Scientist: A loop phenylalanine, ringed by binder side chains, marks this site on an ABC transporter permease from Flavobacteriales.

The target sequence is MLINKENITSIIPQRAPFVMIDHLLAADETGFRTEFKIASDNLFLENTVLSESALIENIAQTCAAGFGYLNSLEEGGEPKLGFIGAVTQVQVEQAAKENDLIETSVQVLSTFDTIHLVEGTARSNGKVLLTCQMKIVLA

The starting antibody Fv is VH: QVQLVQSGAEVKKPGASVKVSCKASGYTFTYYLMHWVRQAPGQGLEWMGYIYEIYSLLKYNEKFKGKATMTSDTSASTAYMELSSLRSDDTAVYYCARSAYGQLLIDYWGQGTTVTVSS VL: DIVMTQSPSTLSASVGDRVTITCKASQSIDGYLAWYQQKPGKAPKLLISDATKLESGVPSRFSGSGSGTEFTLTISSLQPDDFATYFCQQGDKKPVTFGQGTKLEIK

Folding the sequences together gives this model.
């Protein structure tokens, strides 16, 4: 575990109640891994089912945490403002539900200046929930 | 630069409805929450709800459910708030407001729209 | 709902005075607090975010402190332009809530 739940807001710009990651488990220049428990008061829940856009936000925040962690190793960096530039190739396999543990992996496919192309996969109990590609623009 | 420009003042009779607009510029409209906040004459500020368009989140303060309807037109970067079945105690200034990215702390306010309900 | 309580409700002061306005949250909001200044007929203006972060263009005589449940806004040397109503806002949980306001008046 690289960053625990109590410190996750030190490396991402989001704050309560919009935080969609609990723990940063791994991060290097090729990829990131996080986990997130869906609490009953999560803003993206509708009738105990998590919206698919919440998984996209979870993947985006995984990117922000991974890049934020790597930046912090150099100069104790501040959280960077990250924007989703594009989301493509969204494949939805099944929904996430209240109390599920979401395990998210991100692979960095290419980097050009402040723009990163990534592939994200959200899983629960080993089953894929959603995959997509993203362009992440860091400020 | 961020600007929020609201529609002009409205005078309405009890039982009517009103729709206030808020045109946003200087930022990517869908990435930030747009709030609506009420201020009755001589009173404090009261949060009515927000829209977070990129995630299709629409949250109301329970106090305003059934009274207020918040919508937006993303192609026009414009938020709307409609009040139905107006009563005299709906007389207030209504603000649209943006919060900082990924947060609830408001950083920019519209100029306000005065809605007066009189018999 | 998180109740935000400001004190005092009204504060009379003279130009040059140091003034302090407090805001108390009914439960911890960590540092997720903002301070606003509002003049008659105008929209609120952000002064301080994240409890202590001075917004660009805001005079340095304004400062914020506190965390958890207790927060203060300080004006180190009051200027004529500072006579206004001040509000705090918590940004930790919905519904978003504001303090009832502190009216700062000329003595």
């Amino acid at each position: 575990m690289l960053i625990n739940k109590e410190n996750i807001t030190s490396i991402i710009p989001q704050r309560a109640p919009f935080v969609m990651i609990d723990h940063l488990l791994a991060a290097d220049e090729t990829g990131f891994r996080t986990e997130f428990k869906i609490a009953s008061d999560n803003l993206f829940l509708e009738n105990t089912v998590l919206s698919e856009s919440a998984l996209i936000e979870n993947i985006a925040q995984t990117c922000a945490a991974g890049f934020g962690y790597l930046n912090s190793l150099e100069e104790g960096g501040e959280p960077k403002l990250g924007f989703i530039g594009a989301v493509t190739q969204v494949q939805v396999e099944q929904a996430a539900k209240e109390n599920d543990l979401i395990e998210t992996s991100v692979q960095v496919l290419s980097t050009f200046d402040t723009i990163h192309l990534v592939e994200g996969t959200a899983r629960s109990n080993g089953k894929v929930l959603l995959t997509c590609q993203m362009k992440i623009v860091l400020a | 630069q961020v600007q929020l420009v609201q529609s002009g003042a409205e005078v309405k009779k009890p039982g009517a409805s009103v729709k206030v607009s808020c045109k946003a510029s200087g930022y990517t409209f869908t990435y930030y929450l747009m709030h609506w906040v009420r201020q009755a004459p001589g009173q404090g500020l009261e949060w009515m709800g927000y829209i977070y368009e990129i995630y299709s989140l629409l949250k109301y303060n329970e106090k305003f459910k059934g009274k207020a309807t918040m919508t937006s037109d993303t192609s026009a970067s414009t938020a709307y708030m409609e009040l139905s079945s107006l009563r005299s105690d709906d007389t207030a200034v209504y603000y649209c407001a943006r919060s900082a990215y990924g947060q609830l702390l408001i950083d920019y306010w519209g100029q306000g729209t005065t809605v007066t309900v009189s018999s | 709902d998180i109740v935000m309580t400001q004190s005092p409700s009204t504060l009379s002061a003279s130009v040059g005075d140091r003034v302090t306005i407090t805001c108390k949250a009914s439960q911890s909001i960590d540092g997720y607090l903002a301070w606003y200044q509002q003049k008659p007929g105008k929209a609120p203006k952000l002064l301080i975010s994240d409890a202590t972060k001075l917004e660009s263009g805001v005079p340095s005589r304004f400062s914020g402190s506190g965390s958890g449940t207790e927060f203060t806004l300080t004006i180190s040397s009051l200027q004529p332009d500072d006579f206004a109503t001040y509000f705090c806002q918590q940004g930790d949980k919905k519904p978003v809530t504001f303090g009832q306001g502190t009216k700062l008046e000329i003595k």

Colleague: Every structure and binding outcome here is computed, not measured. Numbering is sequential along each chain. Binder residues carry VH or VL, and the rest belong to the target.

That phenylalanine, F18, meets VH L33, VH Y52 and VH L104. Each mutant is compared with the reference, the best design so far.

Scientist: Does binding get worse or better with VH Y55→K/Y101→M/G102→N?

Colleague: Far worse, the prediction says. In the reference, VH Y55 lies against F44 and S53 and hydrogen-bonds to E57, VH Y101 touches P13 and L81, and VH G102 pairs backbones with R15. The mutant has no reliable pose to show which of these suffers.

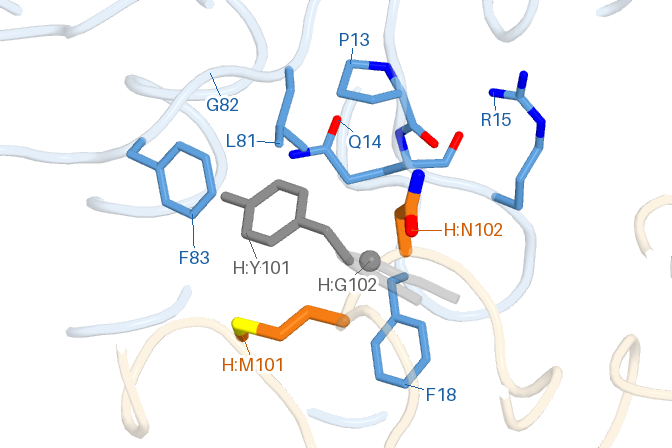
VH Y101→M/G102→N is overlaid on the reference pose near P13, R15 and L81, with old side chains gray, new ones orange and target residues blue. Only one of the repeated predictions is pictured each time, with dashes for its possible hydrogen bonds; the text goes by what most predictions agree on, which may be fewer bonds.

Scientist: Rate VH Y32→R/Y50→S/Y55→F: helps, hurts, or neutral?

Colleague: Hurts, as modelled. VH Y32 has no steady contact, and VH Y50 only grazes F18 and L43. Phenylalanine lacks the hydroxyl that VH Y55 offers E57, a possible cost, but the mutant's placement is uncertain.

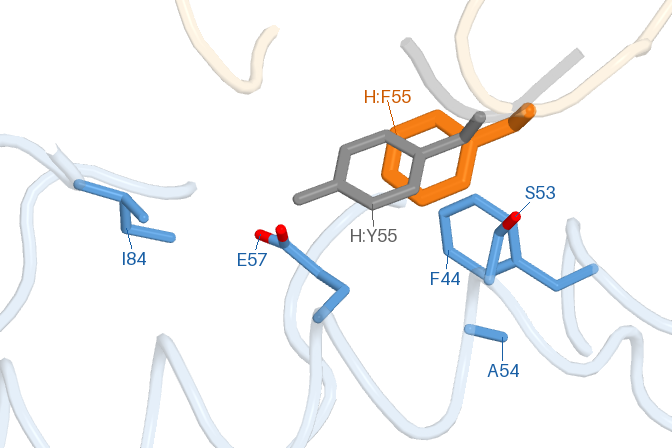
VH Y55→F is shown beside F44, S53 and E57.

Scientist: How do you rate VH Y31→N/Y55→L with VL G31→K?

Colleague: Very harmful to predicted binding. VH Y31 rests on F83 and hydrogen-bonds to the I84 backbone, while VL G31 has no steady partner. Two contacting aromatic rings go at once, though without a dependable pose no single swap takes the blame.

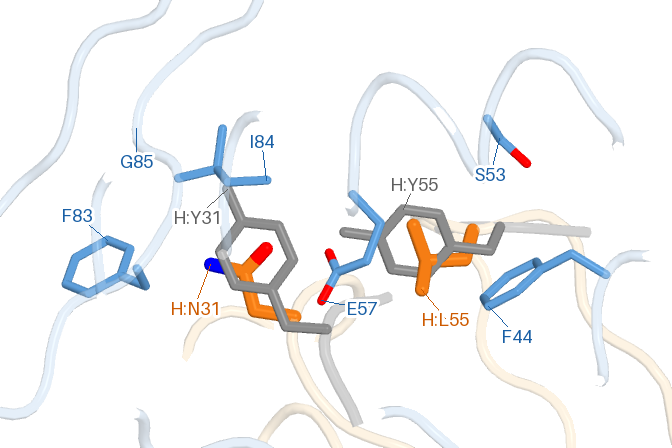
VH Y31→N/Y55→L appears with F44, E57, F83 and I84.

Scientist: Suppose VH Y55→Q/G102→W and VL D92→M are introduced. What happens to binding?

Colleague: It is expected to weaken. VL D92 only brushes A16 and P17. Tryptophan might crowd the spot where VH G102 meets the R15 backbone, but the new contacts are unresolved.

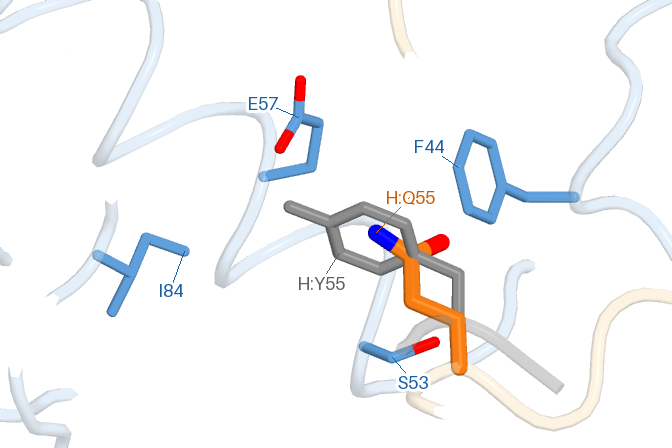
VH Y55→Q is overlaid on the reference pose near F44, S53 and E57.

Scientist: Is VH Y101→I/Q103→V with VL Y32→D better, worse, or the same as the reference?

Colleague: Far worse, by prediction. VH Q103 and VL Y32 both lean on R15, with VH Y101 nearby on P13. Shortening them together may leave that loop poorly supported, though no trustworthy pose confirms it.

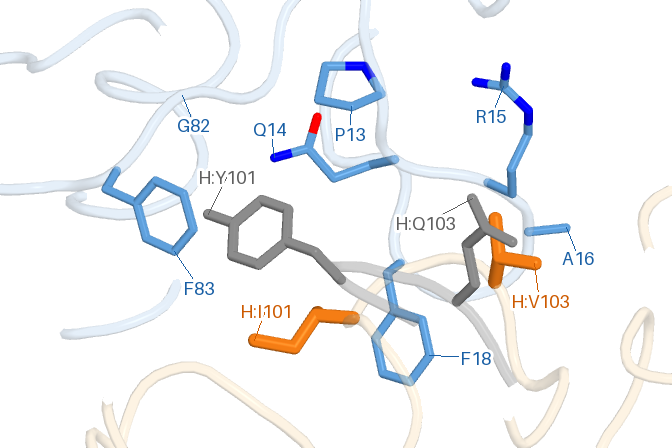
VH Y101→I/Q103→V is overlaid on the reference pose near P13, R15 and A16.

Scientist: Would VL Y32→R alone help or hurt?

Colleague: Hurt, and badly, in the model. The tyrosine lies along R15 and A16. Arginine would bring positive charge beside R15, so repulsion is plausible, although the mutant cannot be placed reliably.

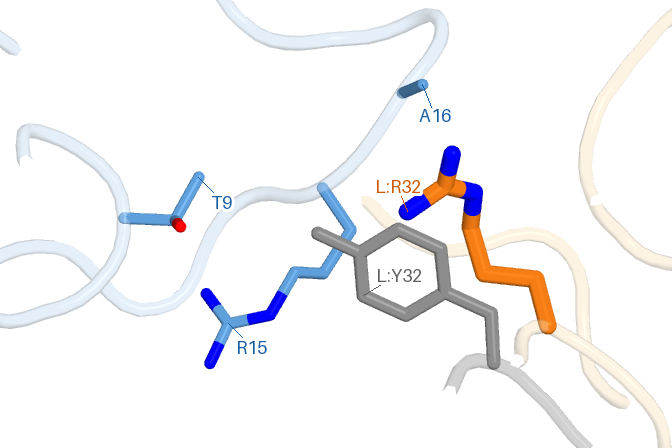
VL Y32→R is shown with T9, R15 and A16.

Scientist: Does binding get worse or better with VL K94→E?

Colleague: Far better, as predicted, and this mutant becomes the reference. Both side chains touch L43 from CDR-L3, so contacts don't explain the gain. Reversing the charge may suit the surroundings better.

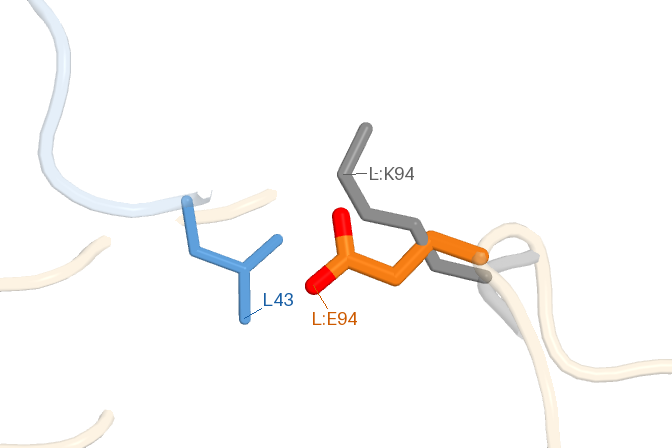
VL K94→E is shown beside L43.

Scientist: Rate VH Y55→K/Y101→T/G102→L: helps, hurts, or neutral?

Colleague: Hurts predicted binding severely. In this reference, VH Y101 also reaches F83 and hydrogen-bonds to the G82 backbone. Threonine probably cannot span that distance, but the pose is unclear and the other swaps may matter as much.

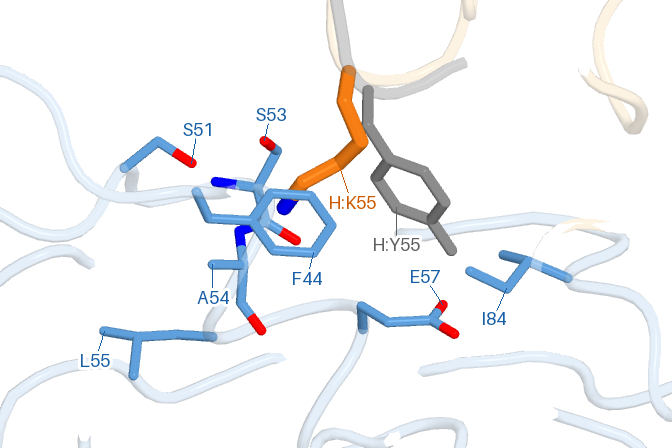
VH Y55→K is overlaid on the reference pose near F44, S53 and E57.

Scientist: How do you rate VH Y31→W/L104→G with VL Y32→E?

Colleague: Neutral, as computed, so the reference stays. VH W31 keeps the contacts with F83 and I84. VH G104 loses P17 and scarcely reaches F18, while VL E32 gives up A16 but forms a salt bridge with R15. Gains and losses may cancel.

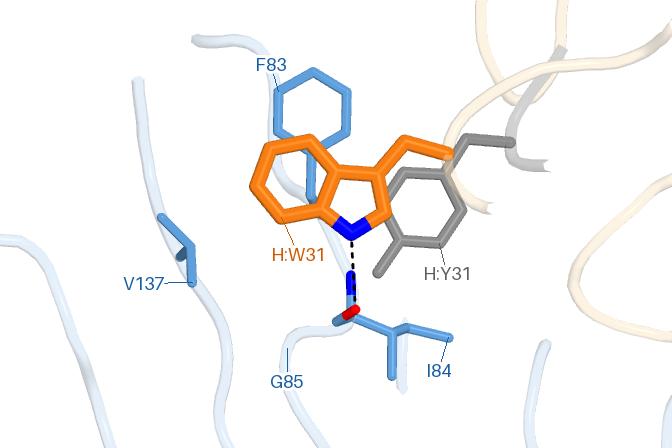
VH Y31→W appears with F83, I84 and G85.

Scientist: Suppose VH Y55→L goes in alone. What happens?

Colleague: Predicted binding weakens. Leucine touches I56 and E57, losing F44, S53 and the hydrogen bond to E57. VH Y101 trades P13 for E57, VH Y52 leaves F18, and VH Y31 loses its bond to I84, suggesting that the whole binder shifts.

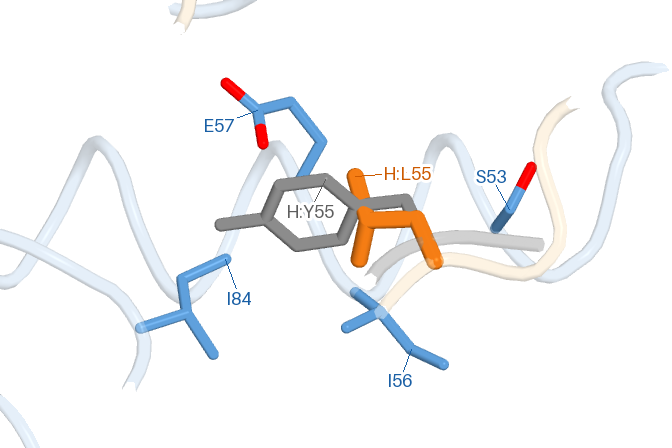
VH Y55→L is shown near I56 and E57, with the reference overlaid on the mutant's pose.

Scientist: Is VH Y101→T/G102→D with VL E94→Y better, worse, or the same?

Colleague: Far worse, in the model. It replaces the favorable glutamate beside L43 and alters the CDR-H3 residues bonded to G82 and R15. With no settled pose, those costs remain guesses.

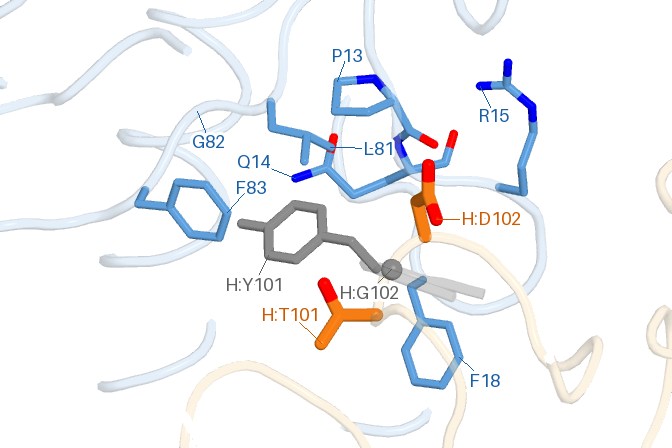
VH Y101→T/G102→D is overlaid on the reference pose near P13, R15 and G82.

Scientist: Would VH Y31→V help or hurt?

Colleague: Neither, really, by prediction, and the reference stands. Valine keeps neither the F83 contact nor the I84 hydrogen bond, so both look dispensable here.

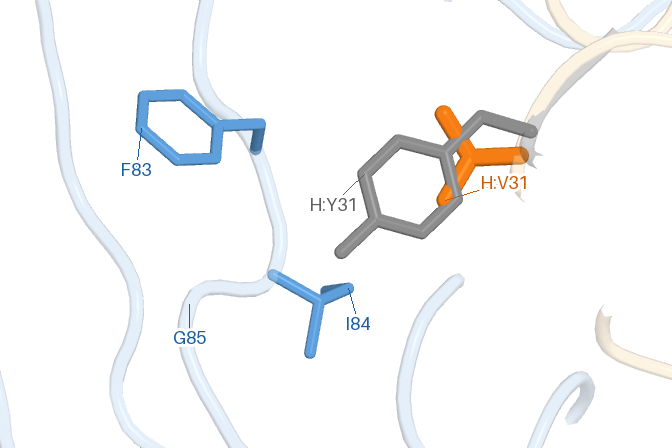
VH Y31→V appears with F83, I84 and G85.

Scientist: Does binding get worse or better with VH Y55→I/L57→M/K59→M?

Colleague: Worse, as computed. VH I55 touches only I56, VH M57 keeps F44 but exchanges L43 for S53, and VH M59 touches L43 without lysine's hydrogen bond to its backbone. VH Y101 again moves from P13 to E57, also bonding to Q14, while VH Y52 loses F18 and VH Y31 its I84 bond. This resembles the shift with VH Y55→L.

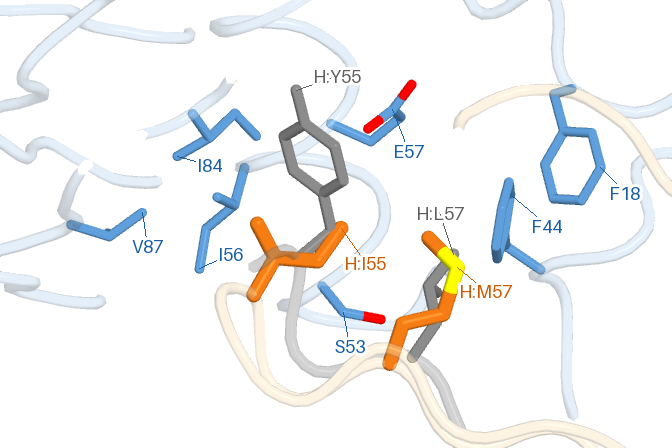
VH Y55→I/L57→M is shown near F44, S53 and I56, with the reference overlaid on the mutant's pose.

Scientist: Rate VH Y55→L with VL G91→A/D92→L: helps, hurts, or neutral?

Colleague: Helps predicted binding, giving a new reference. This time VH L55 holds F44 and E57, and its backbone hydrogen-bonds to S53. VL A91 and VL L92 only skim the loop around A16, but VL Y32 gains a hydrogen bond to the A16 backbone. Since VH Y55→L alone hurts, the VL pair apparently makes the difference, perhaps by changing how the binder sits.

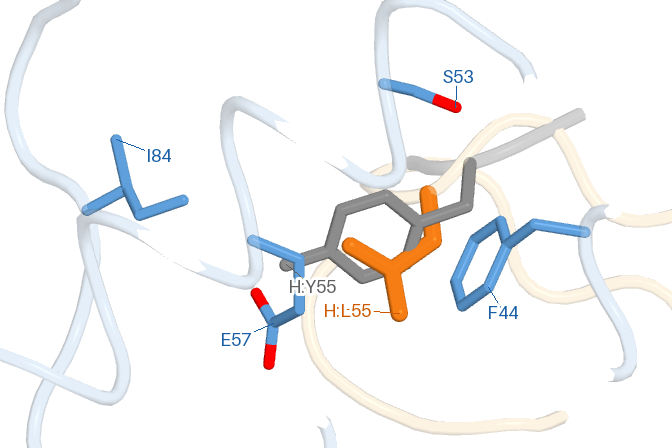
VH Y55→L is shown beside F44, S53 and E57.

Scientist: How do you rate VH L33→A/S56→G with VL L92→Y?

Colleague: Beneficial, as modelled, and all three swaps carry forward. VH A33 lets go of F18, which VH L55 now reaches. VH position 56 has no steady contact either way, though glycine may loosen its loop. VL Y92 settles against A16, while VL Y32 loses its bond there. No swap earns sole credit.

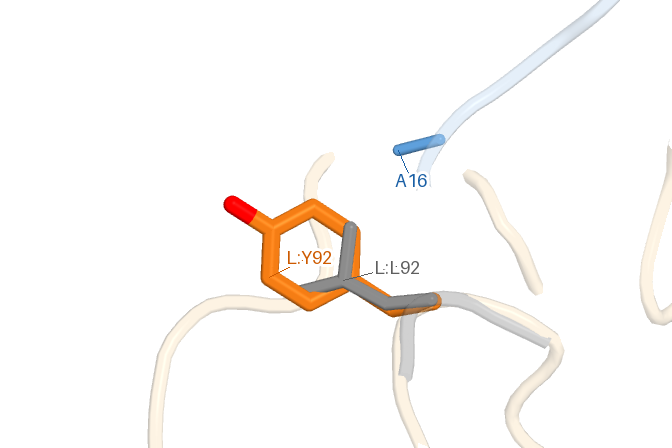
VL L92→Y is shown beside A16.

Scientist: Suppose VL Y92→S is introduced. What happens?

Colleague: Little change is expected, so the reference keeps tyrosine. Serine only brushes A16 and P17, suggesting that the ring's closer contact with A16 adds little.

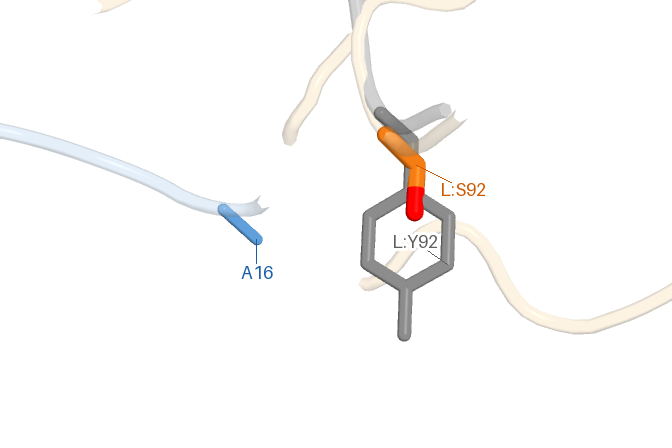
VL Y92→S is shown beside A16.

Scientist: Is VH L55→R better, worse, or the same as the reference?

Colleague: Worse, by prediction. Arginine keeps F44 and forms a salt bridge with E57, but loses F18 and the backbone bond to S53. The charge pair apparently cannot repay the lost fit.

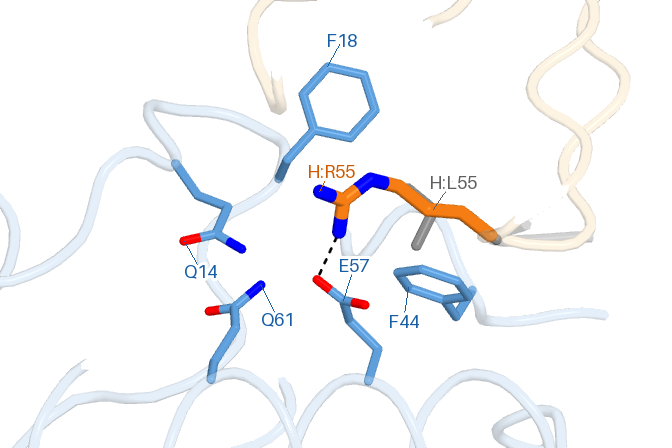
VH L55→R appears with F18, F44 and E57.

Scientist: Which design ranks highest overall?

Colleague: The one carrying VH L33→A/Y55→L/S56→G and VL G91→A/D92→Y/K94→E. Its predicted binding is far better than the start's, and its interface is modelled with confidence.

Its sequence is VH: QVQLVQSGAEVKKPGASVKVSCKASGYTFTYYAMHWVRQAPGQGLEWMGYIYEILGLLKYNEKFKGKATMTSDTSASTAYMELSSLRSDDTAVYYCARSAYGQLLIDYWGQGTTVTVSS VL: DIVMTQSPSTLSASVGDRVTITCKASQSIDGYLAWYQQKPGKAPKLLISDATKLESGVPSRFSGSGSGTEFTLTISSLQPDDFATYFCQQAYKEPVTFGQGTKLEIK

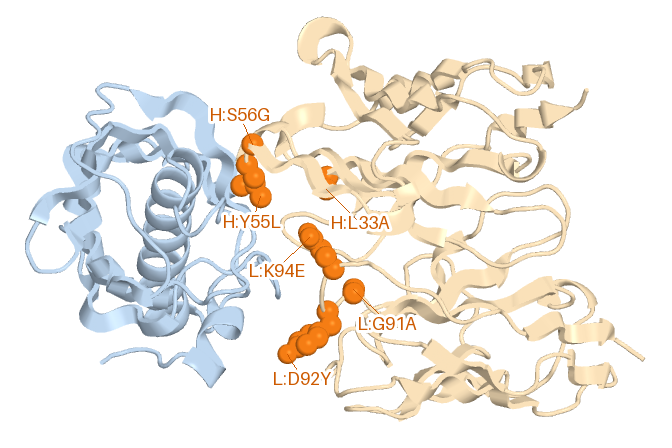
The final complex shows the target in pale blue and the binder in pale orange, with side chains that differ from the start as orange spheres.

Scientist: So what does this target want from a binder?

Colleague: The predictions favor nonpolar cover for its hydrophobic loops: VH Y50, VH Y52, VH L55 and VH L104 around F18, and VH L57 on L43 and F44. VH position 55 suits tyrosine, or leucine when accompanied by the swaps at VL positions 91 and 92. Beside L43 they favor glutamate over lysine at VL position 94, the clearest single gain, with VH K59 bonding to the L43 backbone.

They also favor keeping VH Y101 and VH G102 along the loop from P13 to R15, though that evidence comes only from combined swaps. VH position 31 and VL position 92 tolerate smaller side chains. Avoid arginine at VL position 32, facing R15, and at VH position 55, even though it can pair with E57.